# Fitting a nanobody to a bacterial DUF47 protein

The nanobody covers a patch of helices and loops, rich in aspartate and glutamate, on a bacterial DUF47 domain-containing protein. Every structure and binding effect described here is computed, not measured.

Target sequence: MADKNPGWFSKVFEPQTDFYKILIDQATMTLHGLEALECWINDGADERCQTVRDFESKADEIKLDLQKRLVDSFVTPFDREDIYDLSTRLDEIINSAKGTAREIEAFTMNPEDAYMTEMARTLVEGARCLVNSFTTLREKNFSEAEVQASLARKSENRLSKVYRQAMRELFSINDLKKIMRTVEVYRSFVVAAEHIDRVGAKLQHVIVKIS

Starting nanobody: QVQLVESGGALVQPGGSLRLSCAASGFTFSSYSMRWYRQAPGKEREWVAAIYSLGHIPTYEDSVKGRFTISRDDARNTVYLQMNSLKPEDTAVYYCAARSLPPGRSRLQNVRTEHWGQGTQVTVSS

This is the structural model for those sequences.
């Protein structure tokens, strides 16, 4: 409990930006964007996916607020460059999700493709691990934060395996236009997974530096 | 047996409000995306709004965004459509639909199951 002396609070304690909370909030909006993408794909992607765009906008606002606070803050919980890099790489994940939705819309696809469903779910699982890693990092549970970062990175490996299997089966189709469109969408999932992997790797690096 | 029963359709004046309800039974409600469609006389059925099972994420057709709000109560197995600032163009039979993926494991095809209600009439006129 803090002392009851008001003068003590005035002299010792100053409000500080909680960069962990901001990163958790950004990662959470990123997770929600991927959840929206998964739900939309599972529901048939019949209509424009405005919900992914809405979460991308919210995540972008958080990123911009974080950048302003980095400039304005004298004290940060770890290296400013690492905070900036984590935020930037999180932004790449949600931008990729928006890109995936745009590709599906542009090609007028109905995702009747279990591989797209499985890849979308895998992205959500990876992003959830990222949120958990940031959350436990804020709690100074470095062991659990590292476990969650590692799980996020493993989700990229799982998605890559699904992608390779999907590509093998795709070659059995005699419709070249469908093959070309489907390849573009499959590759957009791979790109998003690579961004998740990069955030996980940066988290592992940060954990080593500060534990 | 799967049932979707819409209610709340009425005659209202332009600018008025109305809340539609759709009571569901015969399936695990929390596992389904719930959707509203409408069909005006002589026109094709059109999508209005959806609320996904995961995260209760709502989405809307552009012409109703900001005026209509979709919501769900998983404890009551009910989906709602709150319609505000109603226009004559909103006159239609409104249908509730439930959509999920089948349990099948097709590698390149994933057939979705849809269930439909009987519809409820909404009329917006002076």
């Amino acid at each position: 409990m803090a002392d009851k002396n008001p003068g003590w609070f005035s002299k010792v304690f100053e409000p500080q930006t909680d960069f962990y909370k901001i990163l958790i909030d950004q990662a959470t909006m990123t997770l929600h964007g991927l959840e929206a993408l998964e739900c939309w794909i599972n529901d048939g992607a019949d209509e424009r996916c405005q919900t992914v765009r809405d979460f991308e906008s919210k995540a972008d606002e958080i990123k911009l607020d974080l950048q302003k606070r980095l400039v304005d803050s004298f004290v940060t919980p770890f290296d400013r460059e690492d905070i900036y890099d984590l935020s930037t790489r999180l932004d790449e994940i949600i931008n990729s999700a928006k890109g995936t939705a745009r590709e599906i819309e542009a090609f007028t696809m109905n995702p009747e493709d279990a591989y797209m469903t499985e890849m979308a779910r895998t992205l959500v699982e990876g992003a959830r691990c990222l949120v958990n890693s940031f959350t436990t990092l804020r709690e100074k549970n470095f062991s659990e934060a590292e476990v969650q970062a590692s799980l996020a990175r493993k989700s990229e490996n799982r998605l890559s395996k699904v992608y390779r299997q999907a590509m093998r089966e795709l070659f059995s189709i005699n419709d070249l236009k469908k093959i070309m469109r489907t390849v573009e969408v499959y590759r957009s999932f791979v790109v998003a997974a690579e961004h998740i992997d990069r955030v996980g790797a940066k988290l592992q690096h940060v954990i080593v530096k500060i534990s | 047996q799967v049932q979707l029963v819409e209610s709340g359709g009425a005659l209202v004046q332009p600018g008025g409000s109305l809340r539609l309800s759709c009571a569901a039974s015969g399936f695990t409600f929390s596992s389904y995306s719930m959707r509203w469609y409408r069909q005006a006389p002589g026109k094709e059925r059109e999508w209005v709004a959806a609320i996904y099972s995961l995260g209760h994420i709502p989405t809307y057709e552009d012409s109703v965004k900001g005026r209509f709000t979709i919501s769900r109560d998983d404890a009551r197995n009910t989906v709602y459509l709150q319609m505000n600032s109603l226009k004559p163009e909103d006159t239609a039979v409104y249908y509730c639909a439930a959509r999920s993926l089948p349990p099948g494991r097709s590698r390149l095809q994933n057939v979705r199951t849809e269930h439909w209600g009987q519809g409820t009439q909404v009329t917006v006129s002076s």

Numbering is sequential along each chain. Changed residues belong to the nanobody, and their contact partners to the target. Each step modifies the current lead, initially the starting nanobody.

## Step 1

Problem: S33 grazes target D43, P58's backbone hydrogen-bonds to T51, and L108 rests against Y115 and E169. What does S33G+P58L+L108I do?

Solution: Predicted affinity decreases. No reliable pose emerges to show which change is responsible.

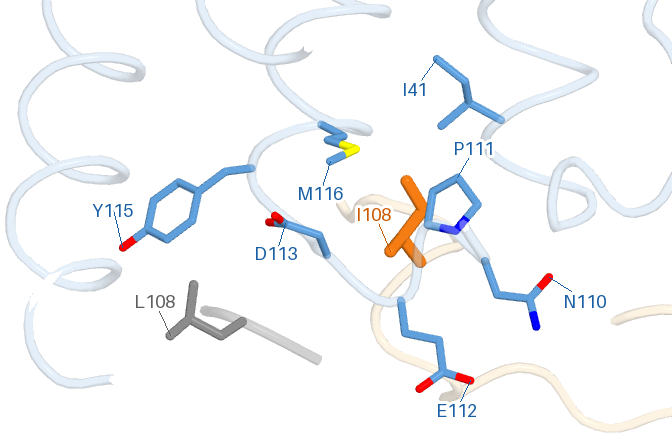
L108I near target D113 and Y115, with the old side chain gray, the new one orange and target residues blue. The close-ups each come from a single predicted structure, whose polar contacts are dashed; the text counts only contacts that most of the models share.

## Step 2

Problem: R35 forms salt bridges with target D43 and E47, R99 pairs with D46, and L101 touches N42. How does R35K+R99N+L101N fare?

Solution: The modelled interaction gets much weaker. Asparagine lacks R99's charge, and lysine may not reproduce R35's hydrogen-bonding geometry.

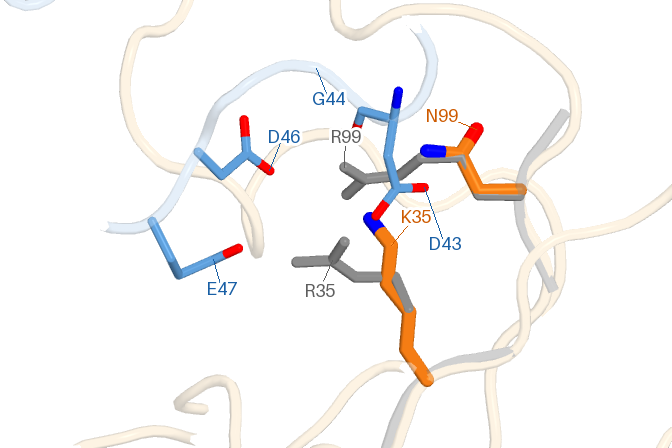
R35K+R99N with target D43, D46 and E47.

## Step 3

Problem: I57 contacts target E35, A36 and T51, P58 bonds to T51, and L101 meets N42. What follows from I57V+P58F+L101R?

Solution: Predicted affinity falls. Shortening isoleucine and removing proline's rigidity could loosen CDR2, although no dependable pose confirms this.

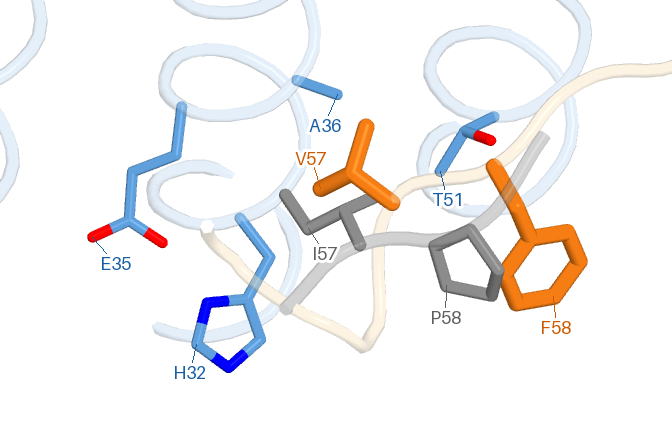
I57V+P58F with target E35, A36 and T51.

## Step 4

Problem: P58 bonds to target T51, R107 pairs with E169, and R112 hydrogen-bonds to the backbone of I41, N42 and P111. What about P58G+R107F+R112S?

Solution: Predicted affinity decreases sharply. Serine probably cannot reach R112's partners, and phenylalanine cannot form a salt bridge.

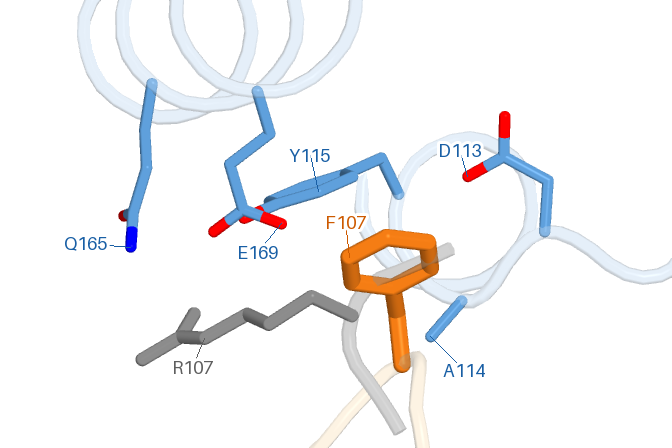
R107F with target Y115, Q165 and E169.

## Step 5

Problem: R99 holds target D43 and D46, R107 pairs with E169, and L108 lies against Y115 and E169. What does R99N+R107K+L108N bring?

Solution: The result is a far weaker modelled interaction. Losing R99's charge and L108's nonpolar surface may both contribute.

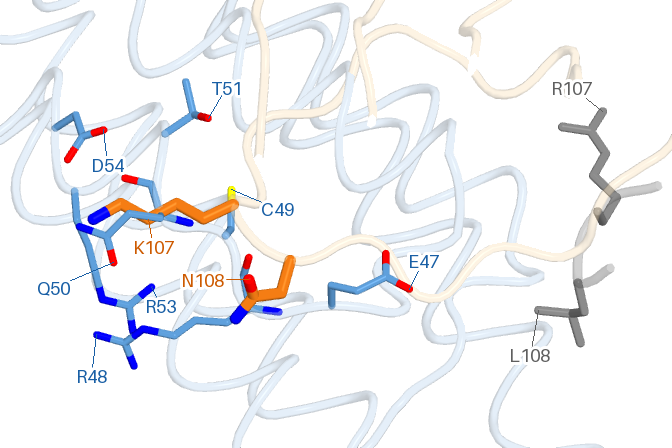
R107K+L108N with target Q50, T51 and D54.

## Step 6

Problem: S33 and A50 brush target D43, I57 contacts E35, A36 and T51, and R99 holds D43 and D46. How does S33N+A50V+I57L+R99Y compare?

Solution: Predicted affinity drops steeply. Added bulk and less positive charge plausibly suit the area around target D43 poorly.

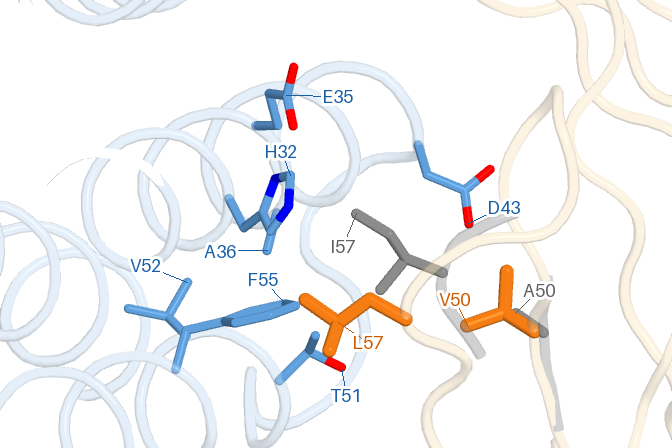
A50V+I57L with target E35, A36, D43 and T51.

## Step 7

Problem: R35 pairs with target D43 and E47, R99 with D46, and R107 with E169. What happens with R35A+R99I+R107Y?

Solution: The modelled interaction weakens greatly, probably because neutral side chains leave these acids without their charged partners.

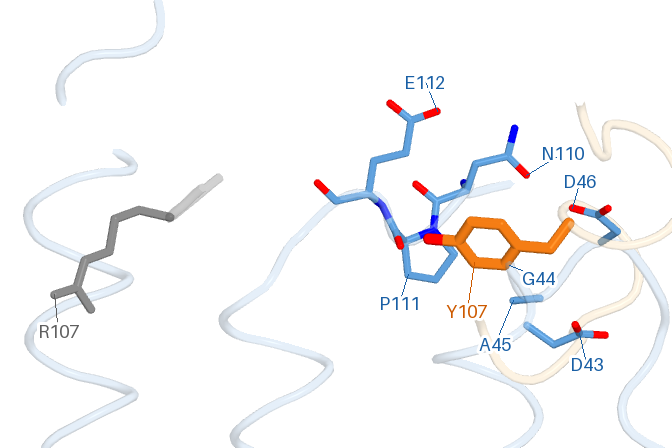
R107Y with target D43, D46 and E112.

## Step 8

Problem: L54 touches target C39, Q109 skims E112, N110 shares a backbone hydrogen bond with E112, and E114 has no steady partner. What does L54Y+Q109G+N110L+E114D do?

Solution: A large decrease in predicted affinity follows. Tyrosine might crowd target C39, or glycine might slacken CDR3, but no trustworthy pose settles the matter.

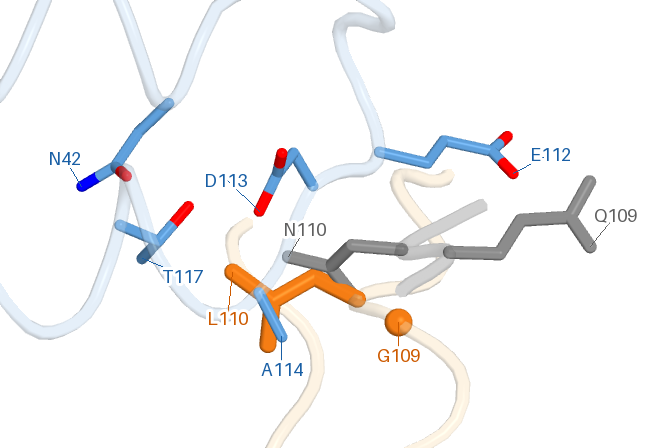
Q109G+N110L with target E112, D113 and A114.

## Step 9

Problem: S33 and S106 lightly touch target D43 and A114, respectively, while R107 pairs with E169. How does S33I+S106A+R107K perform?

Solution: The modelled interaction is much weaker despite unchanged charge. Isoleucine may crowd target D43, or lysine may substitute poorly for arginine.

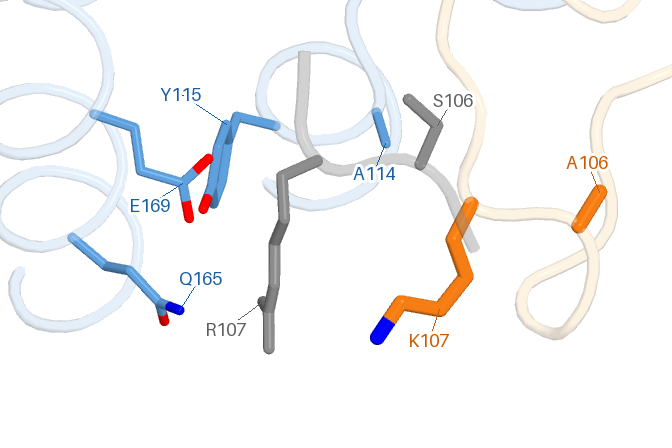
S106A+R107K with target A114, Y115 and E169.

## Step 10

Problem: S53 has no steady partner, L101 touches target N42, and N110 bonds backbone to backbone with E112. What comes of S53R+L101T+N110L?

Solution: Predicted affinity increases greatly, and this becomes the current lead. R53 grazes target N42, while T101 hydrogen-bonds to N42's backbone and contacts D43. L110 keeps the backbone bond and settles against E112, D113 and A114.

Threonine's hydroxyl and leucine's extra packing are plausible contributors. However, N110L also appears in the much weaker variant of step 8, so the credit belongs to the combination.

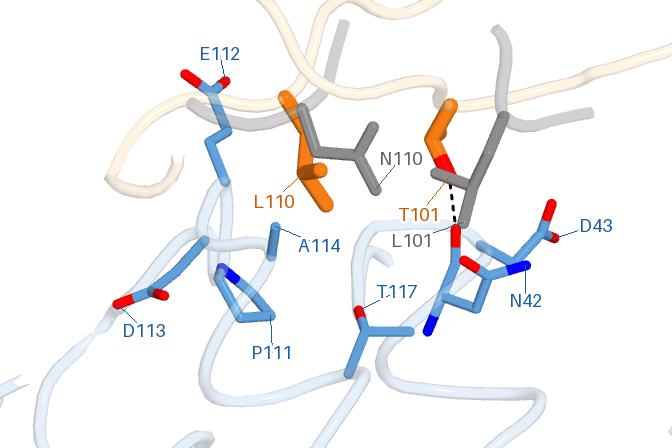
L101T+N110L with target N42, D43, E112, D113 and A114.

## Step 11

Problem: Y52 lies against target C39, W40 and D43, R99 holds D43 and D46, and L110 covers E112 through A114. What about Y52D+R99Y+L110V?

Solution: Predicted affinity falls far below the current lead's. Trading an aromatic ring for aspartate while removing an arginine probably costs both packing and attraction to this acidic patch.

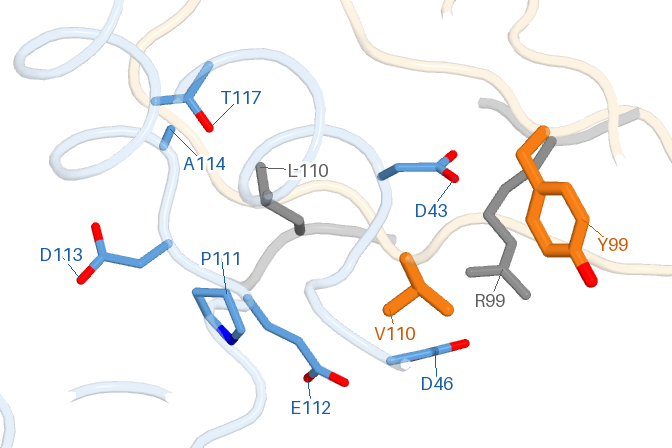
R99Y+L110V with target D43, D46 and E112.

## Step 12

Problem: S100 has no steady partner, and T101 bonds to target N42. R107 now shares a backbone bond with A114, touches Y115 and pairs with E118. How does S100N+T101L+R107P fare?

Solution: The modelled interaction gets weaker. N100 remains unengaged, L101 touches N42 without the hydrogen bond, and P107 only skims A114 and Y115. Nanobody P58 also loses its bond to T51. Proline has neither a backbone NH nor a charge, which likely explains the contacts lost at 107.

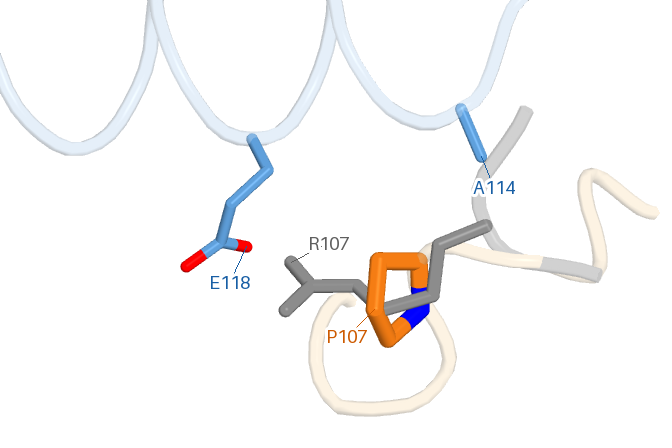
R107P with target A114 and E118.

## Step 13

Problem: L54 contacts target E38 and C39, S106 hydrogen-bonds to E169, L108 meets Y115, E169 and L170, and R112 pairs with D46. What does L54F+S106G+L108F+R112T do?

Solution: Predicted affinity decreases substantially. Glycine and threonine cannot reproduce the original side-chain bonds, and the rings may fit poorly where the leucines sit.

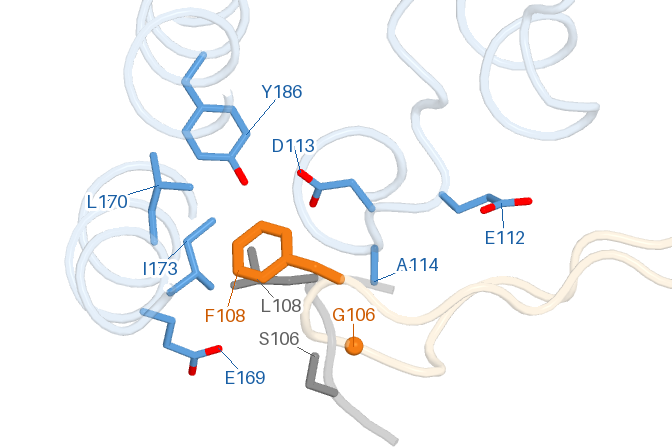
S106G+L108F with target E169, L170 and I173.

## Step 14

Problem: Y52 and L54 meet the target around C39, R99 holds D43 and D46, and L110 covers E112 through A114. What follows from Y52W+L54I+R99G+L110I?

Solution: The modelled interaction becomes far weaker. Losing R99's side chain is a likely cause, though the reshaped packing residues may contribute.

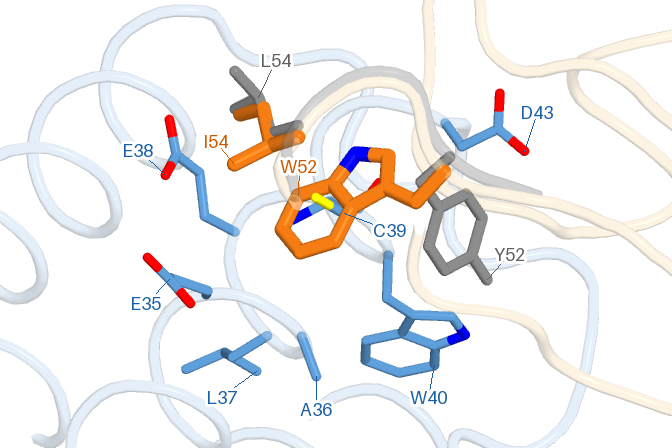
Y52W+L54I with target E38, C39, W40 and D43.

## Step 15

Problem: S33 now hydrogen-bonds to target D43, R99 holds D43 and D46, S106 bonds to E169, and L108 meets Y115, E169 and L170. How does S33L+R99H+S106R+L108H compare?

Solution: Predicted affinity drops markedly. Leucine lacks serine's hydroxyl, and the shorter, mostly neutral histidine probably cannot replace R99.

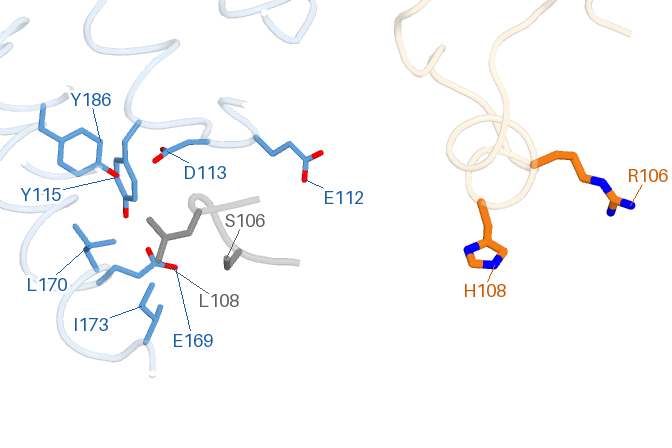
S106R+L108H with target Y115, E169 and L170.

## Step 16

Problem: A50, S100 and P102 have no steady partners, while P103 rests on target A114. What happens with A50S+S100N+P102E+P103I?

Solution: The modelled interaction gets stronger, and these changes are kept. S50 brushes target E47, I103 maintains the A114 contact, and N100 and E102 remain unengaged. Nanobody L108 gains contact with D113. Replacing the prolines may let CDR3 settle better, but the contacts explain little.

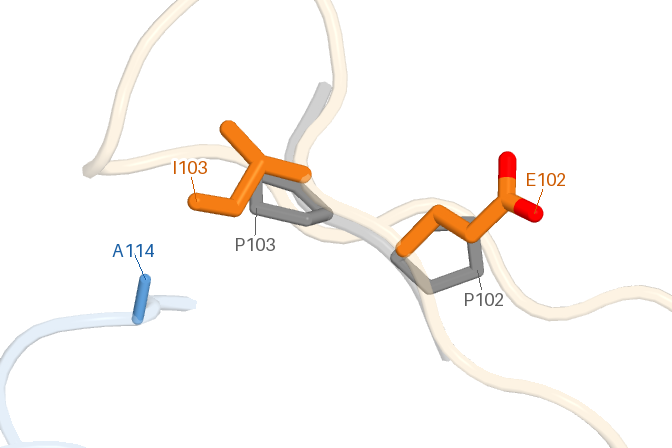
P102E+P103I with target A114.

## What does this target want from a binder?

The best design overall carries A50S+S53R+S100N+L101T+P102E+P103I+N110L. Its predicted affinity is far above the starting nanobody's, and its interface is modelled with moderate confidence.

Final nanobody: QVQLVESGGALVQPGGSLRLSCAASGFTFSSYSMRWYRQAPGKEREWVASIYRLGHIPTYEDSVKGRFTISRDDARNTVYLQMNSLKPEDTAVYYCAARNTEIGRSRLQLVRTEHWGQGTQVTVSS

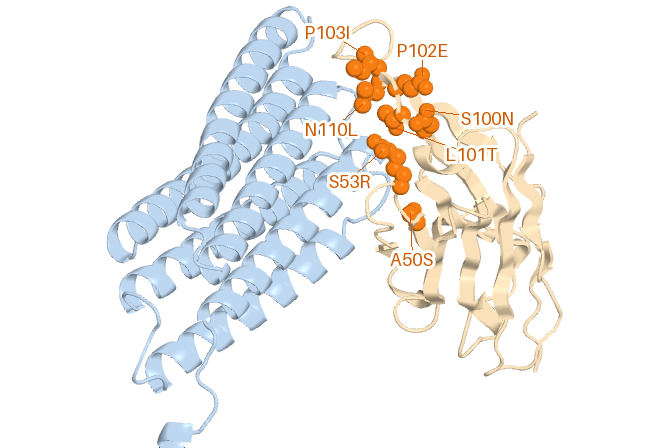
The final complex, with the target pale blue, the nanobody pale orange and side chains that differ from the start as orange spheres.

The predictions favor arginines at nanobody positions 35 and 99, facing the acidic cluster of target D43, D46 and E47. They also favor R107 toward target E118, and R112 reaching the backbone of target I41, N42 and P111. Small hydroxyl side chains at nanobody 33 and 101 supply hydrogen bonds to target D43 and N42.

For packing, they favor the nanobody's aromatic Y52 and aliphatic L54 and I57 along the target helix from E35 to D43. Nanobody L108 lies against target Y115 and E169, with L110 along E112 through A114.

Because the changes come in groups, each individual preference is an inference. The predictions argue most consistently against replacing R99, and also against replacing the other arginines named here, enlarging S33, or exchanging P58 or L108.